Substitutions in a nanobody against a DUF424 family protein

The target, a DUF424 family protein from a Candidatus Woesearchaeota archaeon: MFYYKIHESHAGYLIAACDKSICGKTLKSKGLEFHVNPRFYKDKTASPTQMKKLLQIASSANLIGKDVVQLAVDLGLIDKENVIKIQGIPHAQVVVVQL

The starting nanobody (VHH): EVQLVESGGGLVQAGGFLRLSCELRGSIDDFDALAWFRQAPGKEREFVAGMNYDTYYAEFVKGRFTISRDNAKSTVYLQMSSLKPEDTAIYFCARDEFGTVYSLASYYQYWGRGTQVTVSS

Structure prediction before any mutation:
Amino acid sequence: MFYYKIHESHAGYLIAACDKSICGKTLKSKGLEFHVNPRFYKDKTASPTQMKKLLQIASSANLIGKDVVQLAVDLGLIDKENVIKIQGIPHAQVVVVQL
Amino acid sequence: EVQLVESGGGLVQAGGFLRLSCELRGSIDDFDALAWFRQAPGKEREFVAGMNYDTYYAEFVKGRFTISRDNAKSTVYLQMSSLKPEDTAIYFCARDEFGTVYSLASYYQYWGRGTQVTVSS
């Protein structure tokens, strides 16, 4: 299960999504604090099936969490080489290219 | 197309104050991550301060600088106080359109051209 929030942006819709278990936590890495801010990530919940559909219609996404990032990798939305780790937690940014 | 234009740099005595501005040409979203970096001669760009819904500061800042934004004016600010000669650098603003503040310059998509800050002893 995931939390997500849809943000209207200049380029369409940005989906901010996180694994439910890490929402509200502050992750620390060398030189960076990353707050999984509910104000940015938490509005609604989604199952894996629902999240797949959301990510396929988004203009872009900001993802934090092992499971939500893996789901985007499995959909071919992210190159694994572009996933970064923050305190061991995967983070990725996605641009949905029109096919 | 987003353009970032810094201003407010200059020469200031140690212990002095300076306010940097970065105007974003185009619209900024309230979730945009906005950051200040600096680069001294012969050094890499280093993170100074950044904000999205949270604010973040490099440890060397130690409460001397404050980042803020005015979305109505599409402008981000860096209020600098207690300036030291080691703060001498070109200051750049940067934007991440996906809403994350990163400490590494390579992760930002949009950059200004920079404004020079020189702190004399």
């Amino acid at each position: 299960m995931f939390y997500y929030k849809i943000h209207e942006s200049h380029a369409g819709y940005l989906i901010a999504a996180c694994d439910k278990s890490i929402c509200g936590k502050t992750l620390k890495s060398k030189g960076l604090e990353f707050h999984v801010n509910p104000r940015f990530y938490k509005d609604k919940t989604a199952s894996p099936t629902q999240m797949k559909k959301l990510l396929q219609i988004a203009s872009s996404a900001n993802l934090i969490g092992k499971d939500v990032v893996q789901l985007a990798v499995d959909l071919g939305l992210i190159d694994k080489e572009n996933v970064i780790k923050i305190q061991g937690i995967p983070h990725a940014q996605v641009v949905v290219v029109q096919l | 197309e987003v353009q970032l234009v810094e201003s407010g740099g200059g020469l200031v005595q140690a212990g002095g104050f300076l306010r940097l501005s970065c105007e974003l040409r185009g619209s900024i979203d309230d979730f945009d991550a906005l950051a200040w970096f600096r680069q001294a001669p012969g050094k890499e760009r280093e993170f100074v301060a950044g904000m999205n819904y949270d604010t973040y500061y490099a440890e060397f800042v130690k409460g001397r600088f404050t980042i803020s934004r005015d979305n109505a004016k599409s402008t981000v600010y860096l209020q600098m106080s207690s300036l030291k000669p080691e703060d001498t650098a070109i200051y750049f603003c940067a934007r991440d359109e996906f809403g994350t503040v990163y400490s590494l310059a390579s992760y930002y998509q949009y950059w200004g051209r920079g404004t020079q800050v020189t702190v004399s002893s």

The site lies mostly on the target's strands. The binder's CDR1 meets the target around His7 to His10, CDR2 meets Glu33 to Phe40, and CDR3 covers a surface that includes Leu32, Phe34, Asn62, Ile84, His91 and Gln93. Numbering runs sequentially along each chain, with no antibody scheme. All structures and affinity changes here are computed predictions, with no measurements behind them. Each round alters the incumbent, the best design so far.

1. S103V changes a CDR3 serine that rests against target Leu32. Predicted affinity falls. Valine still touches Leu32, so the contacts do not explain the loss; placing a more hydrophobic side chain beside a leucine is no guarantee of a gain.

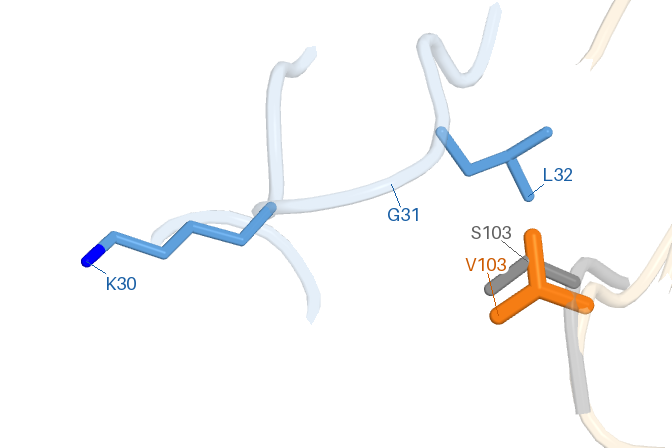
S103V beside target Gly31 and Leu32, with the old side chain gray, the new one orange and target residues blue. In every panel, a dashed line is a polar contact in that particular model; a bond that most other predictions lack is treated as absent in the text.

2. D54P replaces a CDR2 aspartate that hydrogen-bonds to target His35 and Asn37 and lies against His35. Predicted affinity falls sharply, and no reliable complex emerges. Proline cannot supply those side-chain bonds and also restricts the backbone, either of which could be responsible.

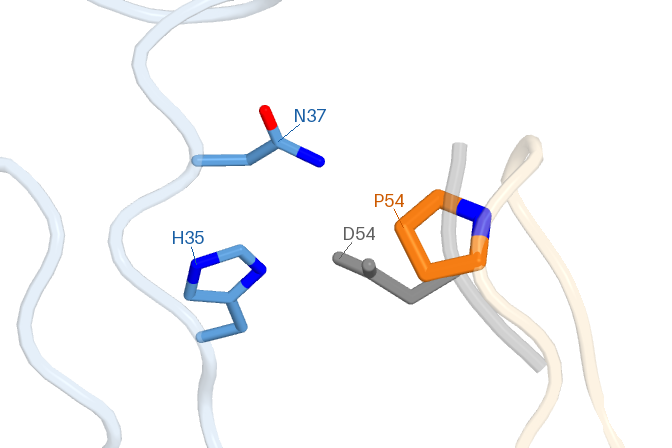
D54P laid onto the incumbent's pose, near target His35 and Asn37.

3. Y53Q+T100R alters CDR2 Tyr53, which leans on target Arg39 and Phe40, and CDR3 Thr100, which touches target Phe34 and hydrogen-bonds to Asn62. The result is a steep fall in predicted affinity. The binder's placement becomes uncertain. Losing the ring may matter, as may putting a long, charged arginine in a threonine's space.

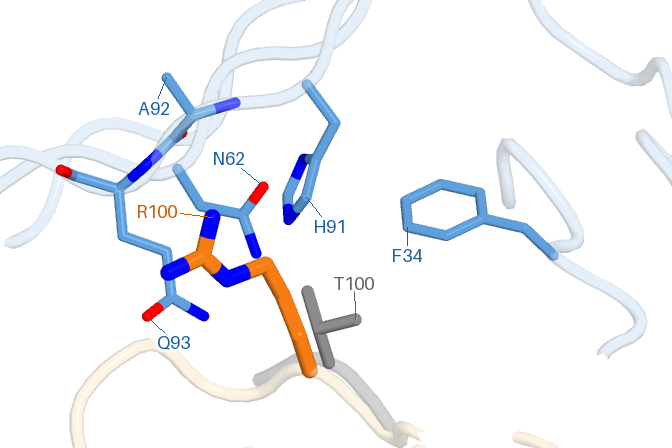
T100R overlaid on the incumbent's pose, among target Phe34, Asn62, His91 and Gln93.

4. D54E lengthens the aspartate that bonds to target His35 and Asn37 by one methylene. Predicted affinity falls a long way, leaving no dependable pose. Since the charge is unchanged, this position probably depends on the reach and orientation of its carboxylate.

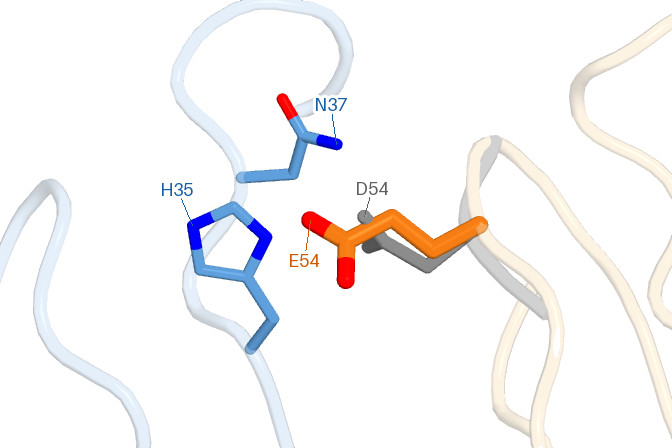
D54E superimposed on the incumbent's pose, beside target His35 and Asn37.

5. Y53D+F98Y+V101W changes the tyrosine on target Arg39 and Phe40, plus two CDR3 residues. Binder Phe98 sits against target Ser60, Gln93 and Val95, its backbone bonding to Asn62, while binder Val101 only grazes target Leu32. Predicted affinity falls heavily. With no trustworthy pose, added bulk in CDR3 and the exchange of a CDR2 ring for a charge both remain possible causes.

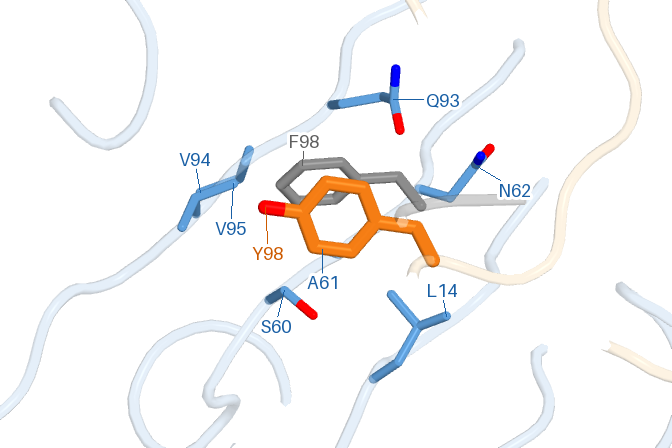
F98Y with target Ser60, Asn62, Gln93 and Val95.

6. D29F replaces a CDR1 aspartate that touches target Ser9 and hydrogen-bonds to His10. Predicted affinity rises, and this variant becomes the incumbent. Phenylalanine gives up the hydrogen bond but lies along target Glu8, Ser9 and His10. Broader packing is a likely reason, and removing a negative charge near Glu8 may also help.

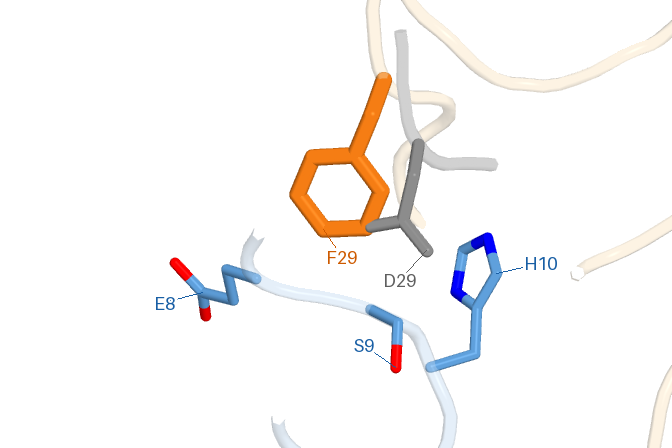
D29F alongside target Glu8, Ser9 and His10.

7. F29Y+Y56N adds a hydroxyl to the ring on target Glu8 to His10 and replaces CDR2 Tyr56, which contacts target Glu33 and bonds to the His35 backbone. Here predicted affinity falls. Binder Tyr29 hydrogen-bonds to His10 but packs only against Ser9, and binder Asn56 touches just target Leu32. The new bonds apparently do not repay what is lost at one or both positions.

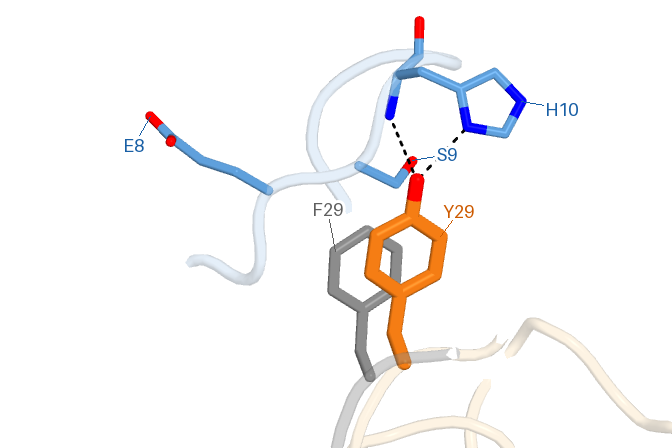
F29Y next to target Glu8, Ser9 and His10.

8. F31Y+Y53W+Y102L spans all three loops. CDR1 Phe31 nestles among target His7, Glu8, Ser9, Leu14 and Phe40; CDR2 Tyr53 meets target Arg39 and Phe40; CDR3 Tyr102 contacts target Ile84 and bonds to His91 and Gln93. The combination lowers predicted affinity. Tyr31 gains a bond to the Glu8 backbone, Trp53 keeps the same partners, and Leu102 makes only glancing contacts. Losing the Tyr102 interactions may be the cost, although binder Thr100 now bonds to target His91.

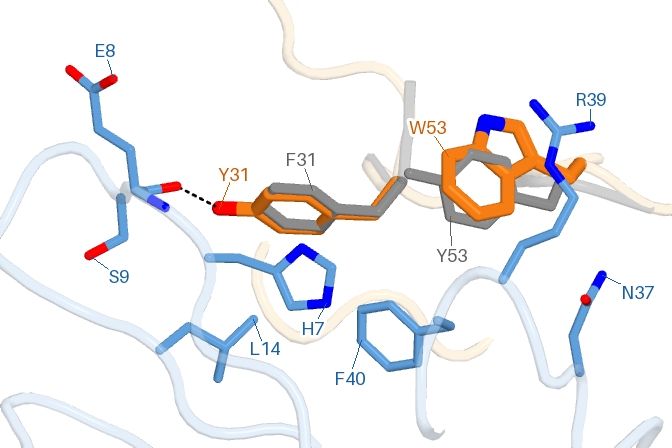
F31Y+Y53W with target His7, Glu8, Leu14, Arg39 and Phe40.

9. F31Y+Y107R pairs the same substitution, in the patch around target His7, Leu14 and Phe40, with one at a CDR3 tyrosine that touches target Ile84. Predicted affinity rises, and both are carried forward. Tyr31 again bonds to the target's Glu8 backbone while retaining most of its packing, and Arg107 still meets Ile84. The added bond is a plausible contributor, but neither substitution is tested alone.

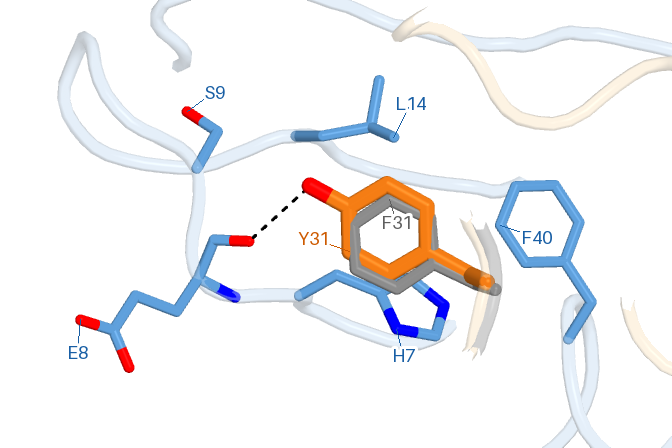
F31Y among target His7, Glu8, Ser9, Leu14 and Phe40.

10. F29S+T100S+Y102I shrinks the phenylalanine on target Glu8 to His10, the threonine at target Phe34 and Asn62, and the tyrosine bonded to target His91 and Gln93. A large fall in predicted affinity follows. Ser29 has no lasting contact, and binder Ser27 and Tyr31 lose their hydrogen bonds. Ser100 bonds to Asn62, His91 and Gln93, and Ile102 touches Phe34. A loosened CDR1 probably accounts for part of the loss.

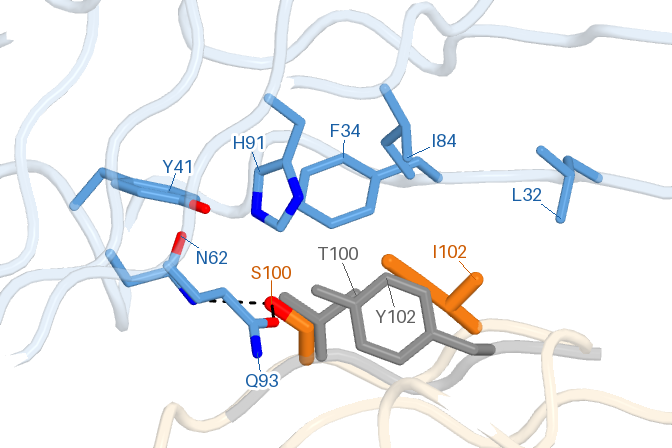
T100S+Y102I near target Phe34, Asn62, His91 and Gln93.

11. Y56S+F98I+T100Y removes the ring at target Glu33 and His35 and the ring on target Ser60, Gln93 and Val95, while enlarging the threonine by target Phe34 and Asn62. Predicted affinity falls steeply. The complex cannot be modelled with confidence. As in round 3, a large residue at binder position 100 is suspect, but so are the missing rings.

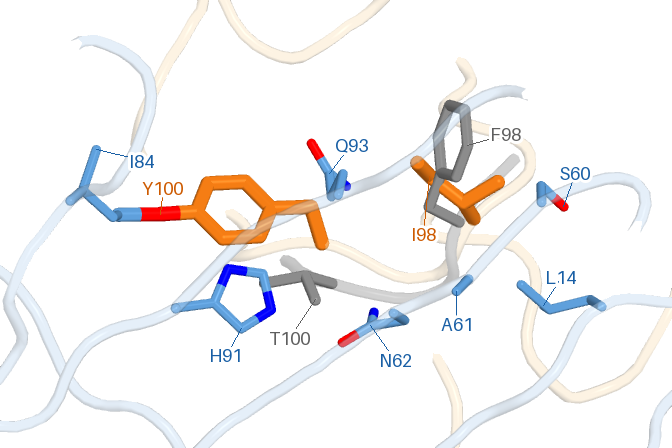
F98I+T100Y with target Ser60, Asn62, His91 and Gln93.

12. Y53F+Y102I takes the hydroxyl from the ring on target Arg39 and Phe40 and replaces the tyrosine bonded to target His91 and Gln93. Predicted affinity falls. Phe53 keeps its partners, whereas Ile102 touches only target Leu32. Binder Thr100 picks up bonds to His91 and Gln93, seemingly without making up for the tyrosine.

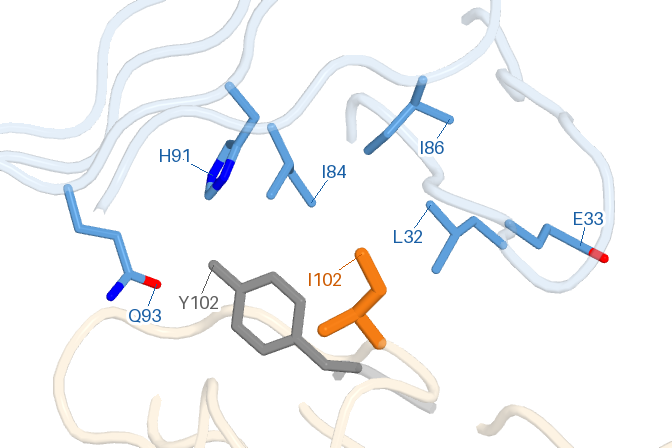
Y102I amid target Leu32, Ile84, His91 and Gln93.

13. Y53W+D54T+F98N alters the CDR2 residues facing target Arg39, Phe40, His35 and Asn37, along with the CDR3 ring on target Ser60, Gln93 and Val95. Predicted affinity falls far below the incumbent's, and no credible pose remains. Trp53 kept its contacts in round 8, so losing binder Asp54 or Phe98 is the likelier cause.

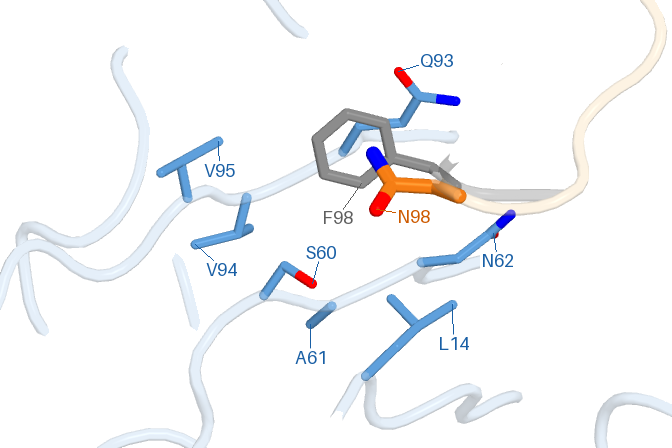
F98N laid onto the incumbent's pose, by target Ser60, Asn62, Gln93 and Val95.

14. Y56D+V101L+Y102V replaces the tyrosine at target Glu33 and His35, a valine with no persistent contact, and the tyrosine at target His91 and Gln93. Predicted affinity holds about level, and the incumbent stays. The new side chains touch the target faintly at most. Binder Asp96 loses its bond to Gln93, but binder Thr100 bonds to His91 and Gln93. The contacts do not fully explain why so much loss costs so little.

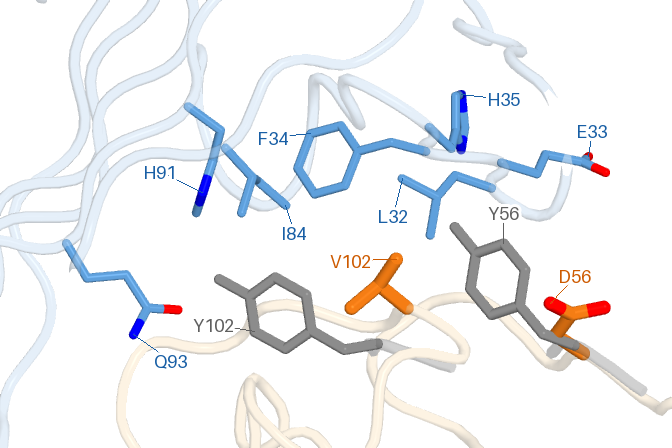
Y56D+Y102V with target Leu32, Glu33, His35, His91 and Gln93.

15. D54S+Y56F+F98N changes the aspartate bonded to target His35 and Asn37, the tyrosine bonded to the His35 backbone, and the ring against target Ser60, Gln93 and Val95. There is a sharp fall in predicted affinity. The binder finds no reliable placement, which fits the other Asp54 substitutions, though the accompanying changes may contribute.

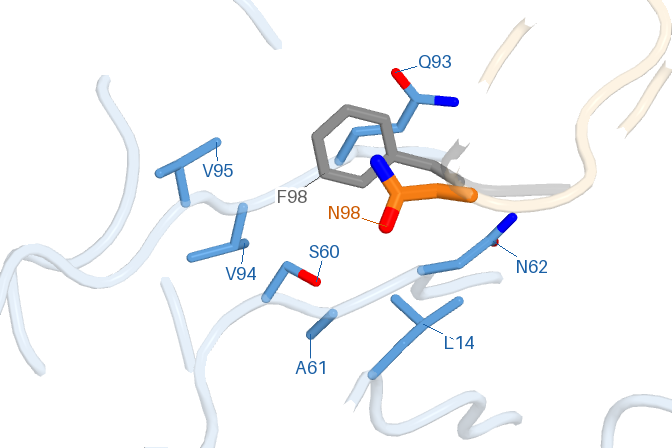
F98N overlaid on the incumbent's pose, with target Leu14, Ser60, Gln93 and Val95.

16. Y53F, on its own, removes the hydroxyl from the ring against target Arg39 and Phe40. Predicted affinity is essentially unchanged, so the incumbent keeps tyrosine. Phenylalanine packs against the same residues, suggesting that the hydroxyl is dispensable and that the fall in round 12 comes mainly from Y102I.

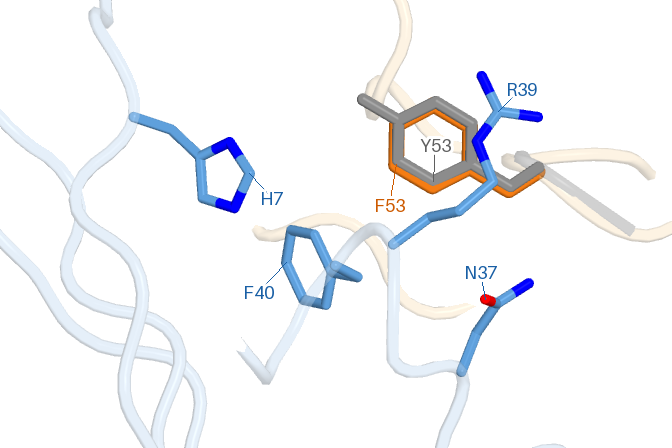
Y53F beside target Arg39 and Phe40.

17. Y56Q+V101L+Y102I revisits the tyrosine at target Glu33 and His35, the unengaged valine, and the tyrosine at target His91 and Gln93. Predicted affinity rises, giving a new incumbent. Gln56 bonds to the Glu33 backbone, Leu101 brushes target Glu33 and Phe34, and Ile102 fits against target Leu32 and Ile86. Binder Thr100 again bonds to His91 and Gln93 as binder Asp96 releases Gln93. Given round 12, the value of Ile102 seems to depend on its companions, and no single substitution can be credited.

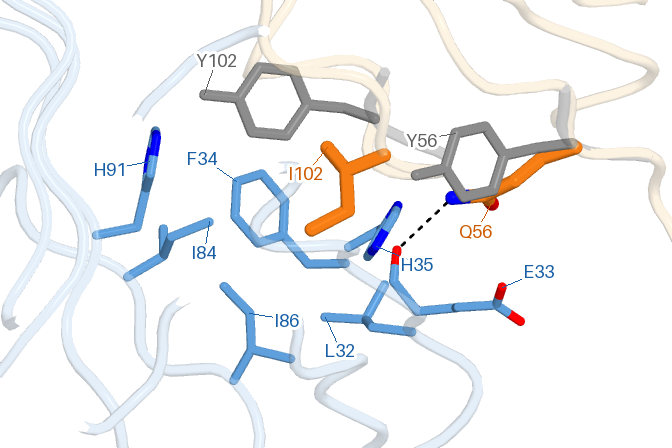
Y56Q+Y102I among target Leu32, Glu33, His35, Ile86 and His91.

The best design overall carries D29F+F31Y+Y56Q+V101L+Y102I+Y107R. Its predicted affinity is far above that of the start, and its interface is modelled with confidence.

Its sequence: EVQLVESGGGLVQAGGFLRLSCELRGSIFDYDALAWFRQAPGKEREFVAGMNYDTQYAEFVKGRFTISRDNAKSTVYLQMSSLKPEDTAIYFCARDEFGTLISLASRYQYWGRGTQVTVSS

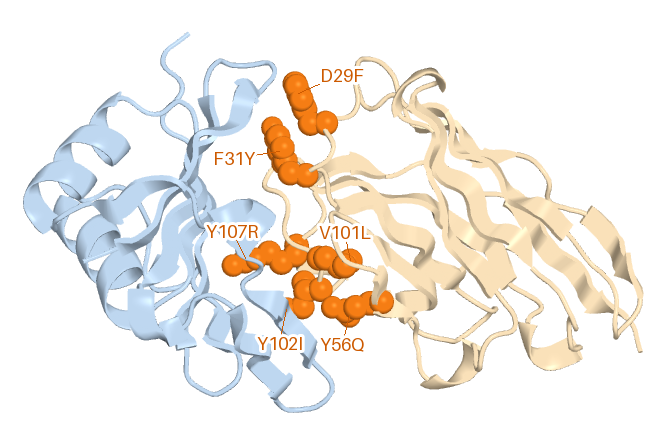
The whole final complex, with the target pale blue, the binder pale orange and side chains that differ from the start as orange spheres.

Against this target, the predictions favor aromatic rings in CDR1: phenylalanine at 29 along target Glu8 to His10, and tyrosine at 31 against target His7, Leu14 and Phe40. In CDR2 they favor tyrosine or phenylalanine at 53 and, most clearly, aspartate at 54 for target His35 and Asn37. In CDR3 they favor keeping Phe98 against target Ser60, Gln93 and Val95, and a small hydroxyl-bearing Thr100 for target Asn62, His91 and Gln93, although neither position is varied alone.

At the remaining positions, the support is for combinations. Binder Gln56, bonding to the target backbone, is favored together with aliphatic Leu101 and Ile102. Binder Arg107, which ends up bonded to target His91, is favored together with Tyr31. The predictions argue against replacing Asp54, even with glutamate, and against valine at 103. More tentatively, they disfavor serine at 29, any change to Phe98, and bulky residues at 100.